Shaping a nanobody against hypoxia-inducible factor-proline dioxygenase

Target, hypoxia-inducible factor-proline dioxygenase: MVACYPGNGTGYVRHVDNPNGDGRCVTCIYYLNKDWDAKVSGGILRIFPEGKAQFADIEPKFDRLLFFWSDRRNPHEVQPAYATRYAITVWYFDADERARAKVKYLTGEKGVRVELNKPSDSVGKDVF

Starting nanobody, numbered sequentially along the chain: QVQLQESGGGLVQPGGSLRLSCAASGFTFSLSEMSWVRQAPGEGREWVSDIMPITGQTFYADSVKGRFTIARDNVKNTLYLLMDSLKSDDTAVYYCARDEFDDDDGFTDFFAHWGQGTQVTVSS

Computed backbone of the complex, before any changes:
């Protein structure tokens, strides 16, 4: 996935990429933003690794390659950004988990629409 | 205008081989996750195999692992299923299907588009 995010003061609320077993196991992000200064432009990725009291802040700097587990081990958010932010995201899949997910979605209705980034246990929380 | 057209089905003996093809048009094939699904007479649909865009990761149902191979040709916009060591239990109509990802809202419509199917019959 190639993404271009406008620098209009928006971010992404804390979420998990694969909270419900859709098969994604590794999130890979490649950042394309030359001369990014988070003090001016924001856009920090904040990761809250499971079992750690502290978070990690990662600037979306040019030529940064980032890997993390896609499941509930790595809740993360993107802080508000004030410049256009570019990233490429690629997911690697666990074969057995993806196979189970495809079986699950096939036995439902054709054309089942699934929100891939919505955690199932965050009902009643605003995660935008 | 999404069109998927399967071909290559037929009658084969147990232990035989077939190659199924699915010609695709009306969408960006190289960026689409593609699937094979089969339906035997009087039964529900059974997922067979998937292939991812870009990375090319492949996935198989346990019932076909080691015997079937999914492949794609992004130049010809064609999906393939190479079927070896065929068994009578593999007798079914085989469909290719396409997932549709909506990057505006992050939703995936699984099995959004289907072909007409091609009959595979494994009979002694």
């Amino acid at each position: 996935m190639v993404a271009c995010y406008p620098g209009n003061g928006t971010g992404y609320v804390r979420h998990v990429d694969n909270p419900n077993g859709d098969g994604r196991c590794v999130t890979c992000i490649y950042y394309l933003n030359k001369d990014w200064d988070a003090k001016v432009s924001g856009g920090i990725l904040r990761i809250f690794p499971e079992g750690k009291a502290q978070f990690a802040d990662i600037e979306p700097k040019f030529d940064r390659l980032l890997f993390f587990w896609s499941d509930r081990r790595n809740p993360h958010e993107v802080q508000p950004a004030y410049a256009t932010r570019y990233a490429i995201t690629v997911w690697y899949f666990d074969a057995d988990e993806r196979a189970r997910a495809k079986v699950k979605y096939l036995t439902g209705e054709k054309g089942v629409r699934v929100e891939l980034n919505k955690p199932s246990d965050s009902v009643g929380k605003d995660v935008f | 205008q999404v069109q998927l057209q399967e071909s290559g089905g037929g009658l084969v003996q147990p232990g035989g081989s077939l190659r199924l093809s699915c010609a695709a048009s009306g969408f960006t094939f190289s960026l689409s996750e593609m699937s094979w699904v089969r339906q035997a007479p009087g039964e529900g649909r059974e997922w067979v195999s998937d292939i991812m865009p870009i990375t090319g990761q492949t996935f198989y149902a346990d019932s076909v692992k080691g015997r079937f191979t999914i492949a794609r040709d992004n130049v010809k916009n064609t999906l393939y299923l190479l079927m070896d060591s065929l068994k009578s239990d593999d007798t079914a109509v085989y469909y290719c299907a396409r997932d549709e990802f909506d990057d505006d809202d992050g939703f995936t419509d699984f099995f959004a588009h289907w072909g007409q199917g091609t009959q595979v019959t494994v009979s002694s």

All structures and outcomes here were predicted by a model, and none was measured.

With p.Met52Glu + p.Phe59Tyr + p.Gly106Asp, the binder was predicted to bind far less tightly than its parent, the starting design. In the binder's CDR2, Met52 and Phe59 had rested against target Phe93 and Arg98, while Gly106 in CDR3 made little contact. A charge beside that target ring may have been costly, but the candidate could not be placed reliably.

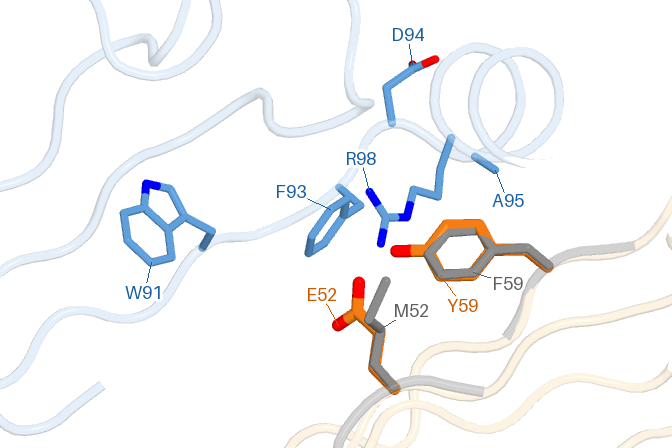
Replacements p.Met52Glu + p.Phe59Tyr on the parent's pose near target Phe93 and Arg98, with old side chains gray, new ones orange and target residues blue. Dashes in these pictures mark polar contacts in a single prediction; the text goes by what most predictions agree on, which may be fewer bonds.

The p.Asp104Glu + p.Gly106Asn candidate outperformed the parent in predicted binding and became the new parent. Binder position 104 had no lasting contact before or after, but Asn106 gained a main-chain hydrogen bond with target Leu116. The benefit may therefore have come from the shape of CDR3.

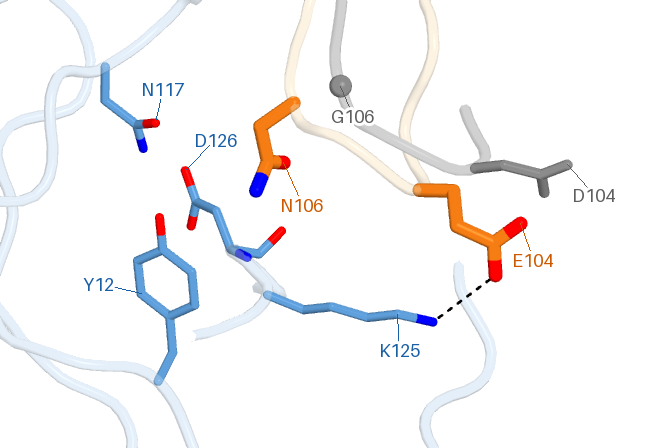
Replacements p.Asp104Glu + p.Gly106Asn with target Tyr12, Asn117, Lys125 and Asp126.

Following p.Phe107Tyr + p.Phe111Arg, the complex showed greatly impaired predicted binding and no dependable arrangement. Binder Phe107 had lain along target Arg113 to Glu115, and binder Phe111 against target Lys102, Tyr105 and Leu106. Arginine probably suited that partly hydrophobic, already positive patch poorly.

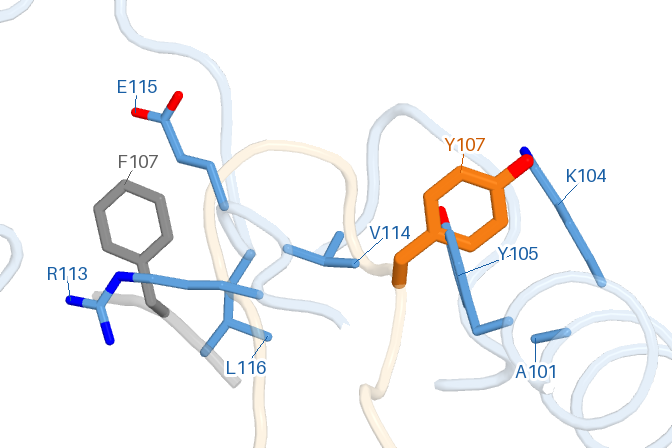
Replacement p.Phe107Tyr on the parent's pose, with target Arg113, Val114 and Glu115.

By the model's reckoning, p.Met52Leu + p.Phe110Thr gave a much weaker binder than the parent. Binder Met52 had touched target Phe93 and Arg98, and binder Phe110 had nestled among target Arg98, Lys102, Tyr105 and Val114. Small, polar threonine probably could not fill that space, although the new contacts were uncertain.

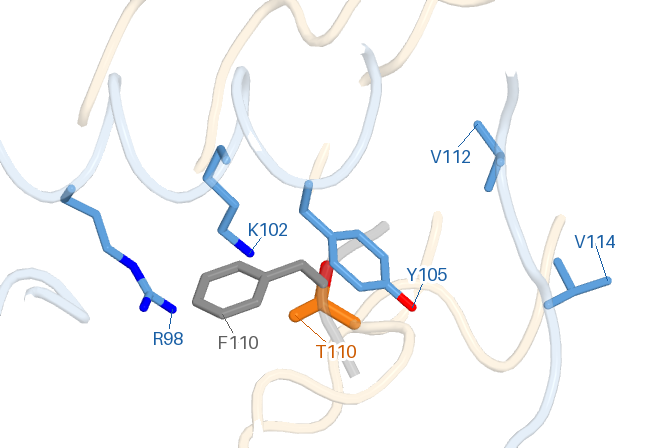
Replacement p.Phe110Thr with target Arg98, Lys102, Tyr105 and Val114.

With p.Phe107Val + p.Phe111Val, the binder was expected to hold the target far less tightly than the parent. No trustworthy placement emerged. Valine stayed hydrophobic but lacked the reach of the rings that had met target Arg113 and Leu106, suggesting that size or shape mattered at one or both positions.

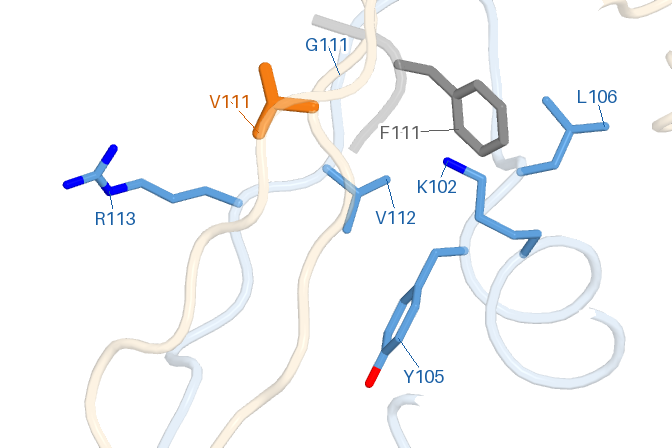
Replacement p.Phe111Val on the parent's pose, with target Lys102, Tyr105 and Leu106.

The p.Glu33Gln + p.Phe101Arg + p.Asn106Tyr candidate underperformed the parent in computed binding. In the binder's CDR1, Gln33 traded salt bridges with target Arg98 and Lys102 for a hydrogen bond to the arginine. Binder Arg101 lost the packing against target Met1 and Leu116, and binder Tyr106 exchanged its backbone bond for contact with target Lys118. Any of these losses could have contributed.

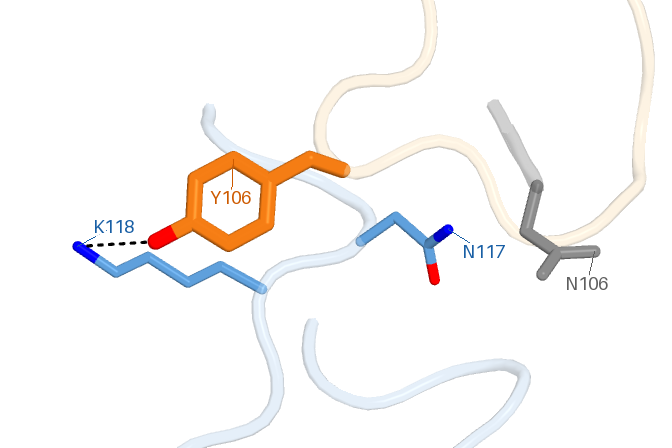
Replacement p.Asn106Tyr near target Asn117 and Lys118, with the parent laid onto the new pose.

Following p.Asp99Glu + p.Phe107Tyr + p.Phe111Gln, modelled binding was impaired relative to the parent. The binder shifted, and its CDR3 residue 99 kept a salt bridge to target Lys102 but lost that to Arg98. Binder Tyr107 and Gln111 only grazed the target, so reduced packing was a plausible cause.

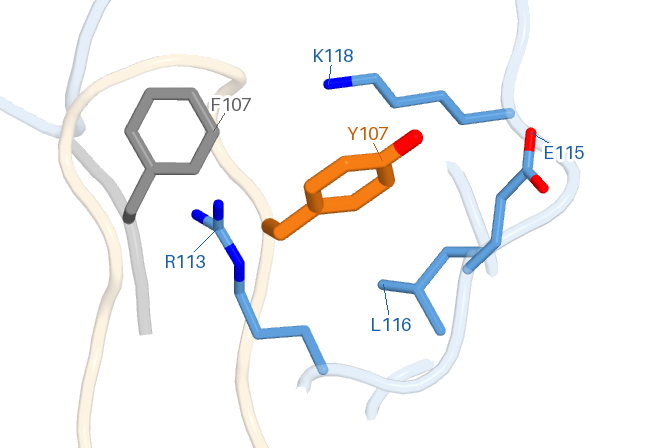
Replacement p.Phe107Tyr near target Arg113 and Leu116, with the parent laid onto the new pose.

The model judged p.Asn106Gly + p.Asp109Asn a weaker binder than the parent. Neutral binder Asn109 lost the salt bridge and packing with target Arg113. The binder also moved, its Gly106 backbone bonding to target Arg24 instead of Leu116, so the effects of charge and loop shape could not be separated.

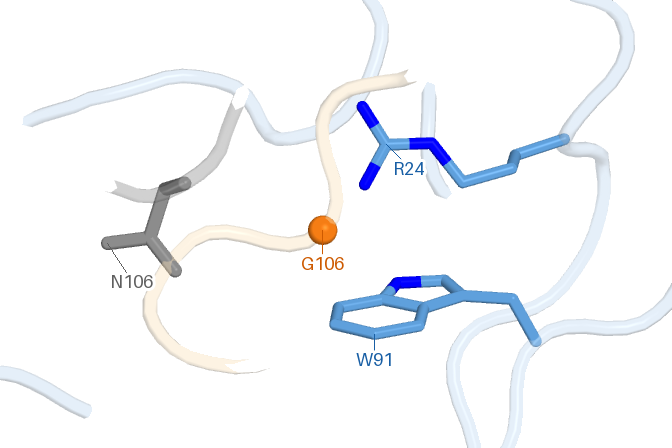
Replacement p.Asn106Gly near target Arg24 and Trp91, with the parent laid onto the new pose.

With p.Ser35Tyr + p.Thr108Glu + p.Phe110Ile, the binder was predicted to bind much less tightly than the parent. Its CDR1 Ser35 had hydrogen-bonded to target Lys102, and its Thr108 and Phe110 had paired with the target backbone at Val114 and Val112. Crowding by tyrosine or loss of the phenylalanine ring might explain this, but no reliable structure showed which.

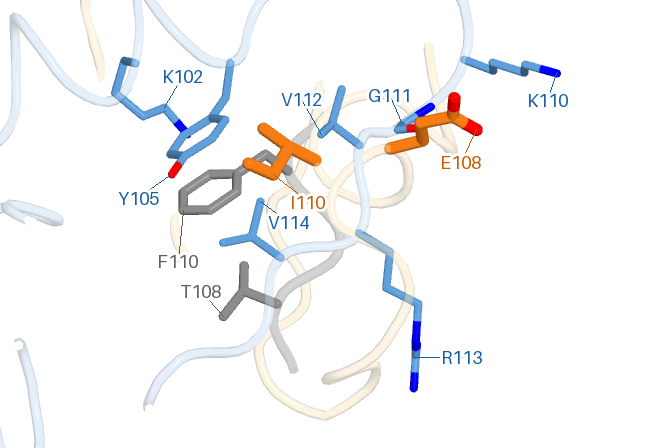
Replacements p.Thr108Glu + p.Phe110Ile on the parent's pose, with target Lys102, Tyr105 and Val114.

The p.Gln57Gly + p.Asn106Tyr candidate roughly paralleled the parent in predicted binding and was not kept. Gly57 in the binder's CDR2 gave up packing and a hydrogen bond with target Phe93. Binder Tyr106 lost its backbone bond but hydrogen-bonded to target Tyr5 and leaned against Tyr12, Leu116 and Asp126. Gains and losses may have cancelled.

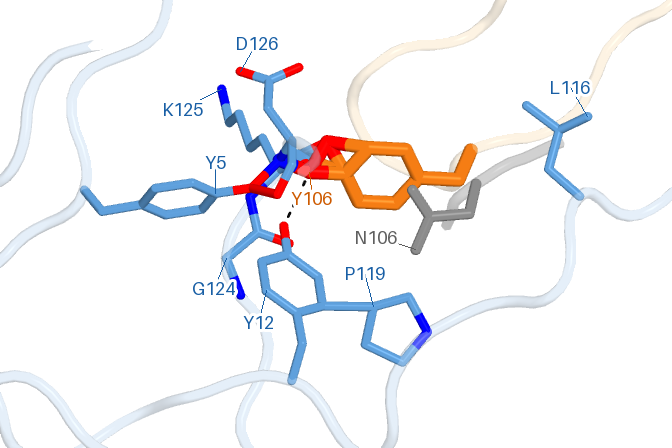
Replacement p.Asn106Tyr with target Tyr5, Tyr12, Leu116 and Asp126.

Following p.Ser35Asp + p.Thr108Phe + p.Asp109Asn, the complex showed improved predicted binding, and this candidate became the parent. Binder Asp35 turned a hydrogen bond with target Lys102 into a salt bridge. Binder Phe108 left target Val114 and Leu116 to settle among Asp22, Arg24, Phe93 and Arg98, while binder Asn109 lost the bridge to target Arg113. The new charge pairing and aromatic packing probably outweighed those losses.

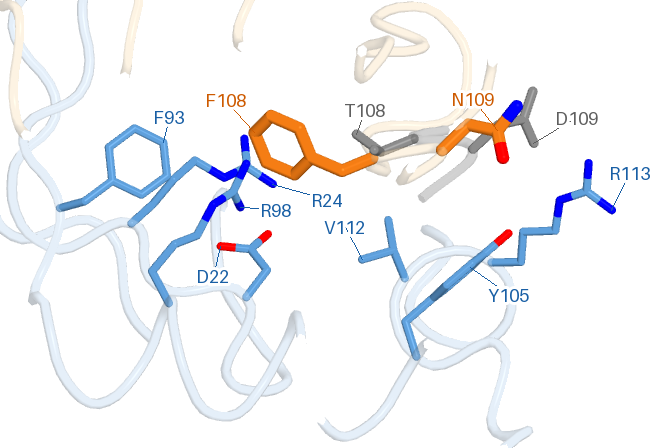
Replacements p.Thr108Phe + p.Asp109Asn with target Asp22, Arg24, Phe93, Arg98 and Arg113.

By the model's reckoning, p.Phe107Leu + p.Phe110Val bound more weakly than the new parent. Binder Leu107 still lay against target Arg113. Binder Val110 kept contact with target Lys102 and Tyr105 but no longer reached Arg98 or Ala101, again suggesting a space that needed a large ring.

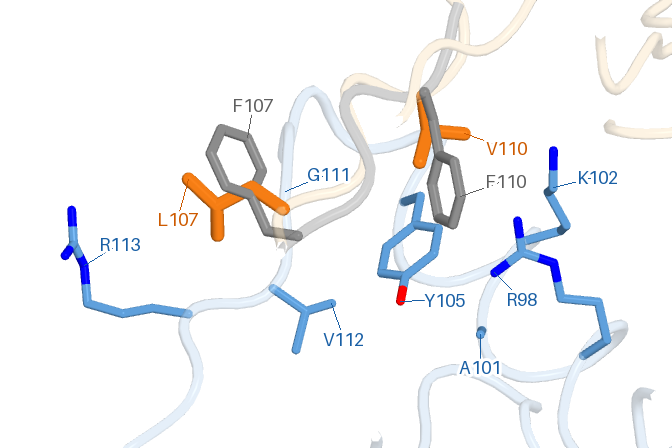
Replacements p.Phe107Leu + p.Phe110Val with target Arg98, Ala101, Tyr105 and Arg113.

With p.Phe107Tyr + p.Phe110Arg, the binder was expected to bind less tightly than the parent. Its Tyr107 stayed against target Arg113, but the binder shifted, and its Arg110 left the target helix, merely brushing target Phe128. Repulsion from target Arg98 and Lys102 was a likely contributor.

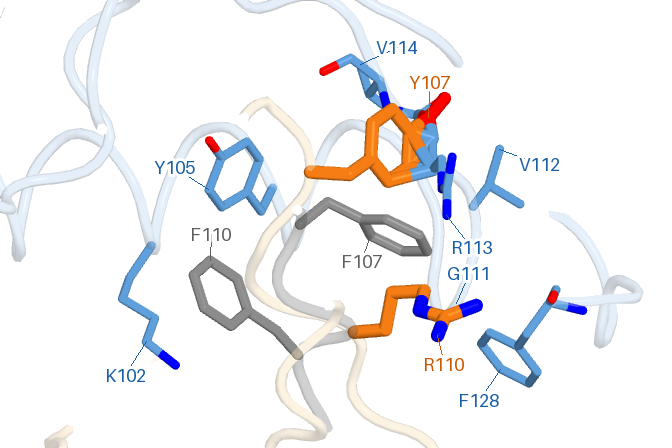
Replacements p.Phe107Tyr + p.Phe110Arg with target Lys102, Arg113 and Phe128.

The p.Glu33Asn + p.Met52Val candidate about matched the parent in computed binding and was not carried forward. Binder Asn33 swapped its salt bridges for a hydrogen bond to target Arg98, and binder Val52 kept contact with target Phe93 alone. Binder Asp99 gained a bridge to target Arg98, so neighbouring acids may have compensated.

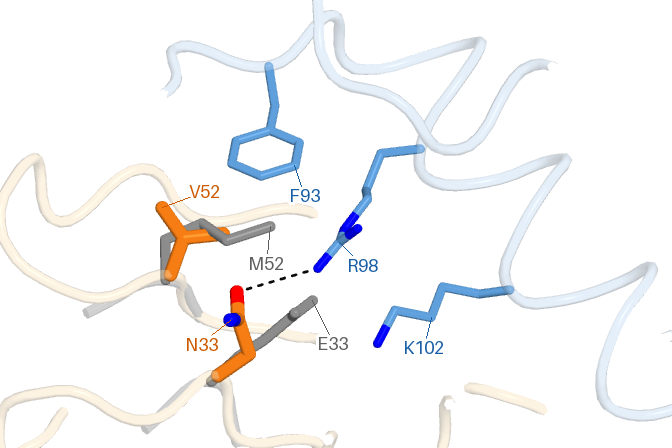
Replacements p.Glu33Asn + p.Met52Val with target Phe93, Arg98 and Lys102.

Following p.Asp105Thr + p.Phe107Glu, predicted binding improved over the parent, and both replacements were kept. Binder position 105 had only glancing contacts before and after. Binder Glu107 formed a salt bridge with target Arg113, against which phenylalanine had simply rested, and the backbone of binder Asn106 gained a bond to target Arg24. Charge pairing was the likeliest benefit, though neither replacement was tested alone.

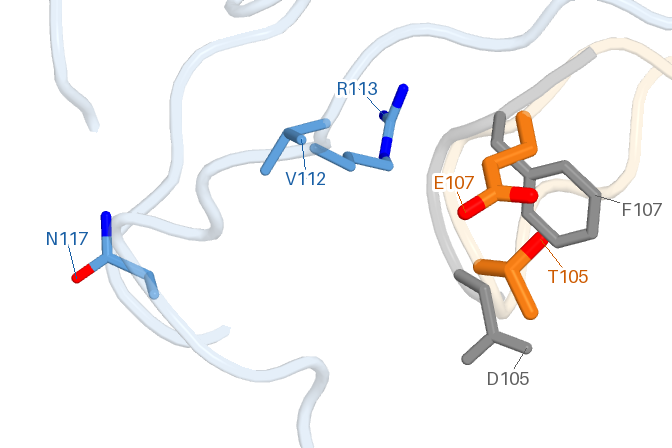
Replacements p.Asp105Thr + p.Phe107Glu with target Val112, Arg113 and Asn117.

That candidate was the best overall, carrying p.Ser35Asp + p.Asp104Glu + p.Asp105Thr + p.Gly106Asn + p.Phe107Glu + p.Thr108Phe + p.Asp109Asn. It was predicted to bind far better than the start, with moderate confidence in its interface.

Its sequence was: QVQLQESGGGLVQPGGSLRLSCAASGFTFSLSEMDWVRQAPGEGREWVSDIMPITGQTFYADSVKGRFTIARDNVKNTLYLLMDSLKSDDTAVYYCARDEFDDETNEFNFFAHWGQGTQVTVSS

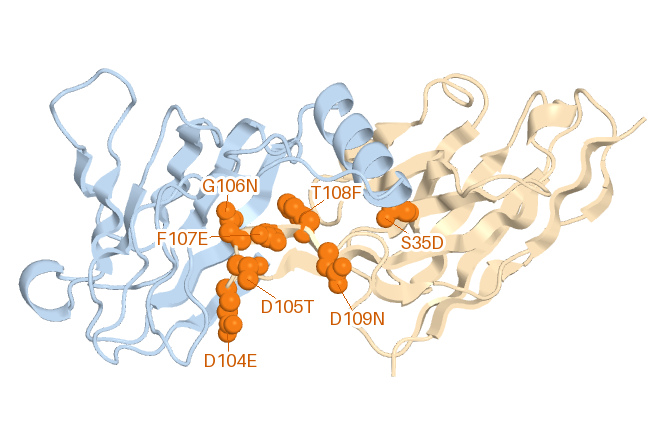
The final complex, with the target pale blue, the binder pale orange and the replaced side chains as orange spheres.

The predictions favored acids facing the target's positive charges: binder positions 33, 35, 50 and 99 around target Arg98 and Lys102, and binder 107 opposite target Arg113. They also favored aromatic packing, with binder Phe110 and Phe111 on the target helix, binder Phe59 and Phe108 against target Phe93, and binder Phe101 against target Trp91. A hydrophobic side chain suited binder position 52, and hydrogen-bonding asparagine suited 106.

The clearest thing to avoid was a smaller, polar or positive side chain at binder 110 or 111, since every such candidate lost predicted binding. Candidates that added arginine also consistently fared worse. Because replacements always came in groups, each of these preferences remained an inference.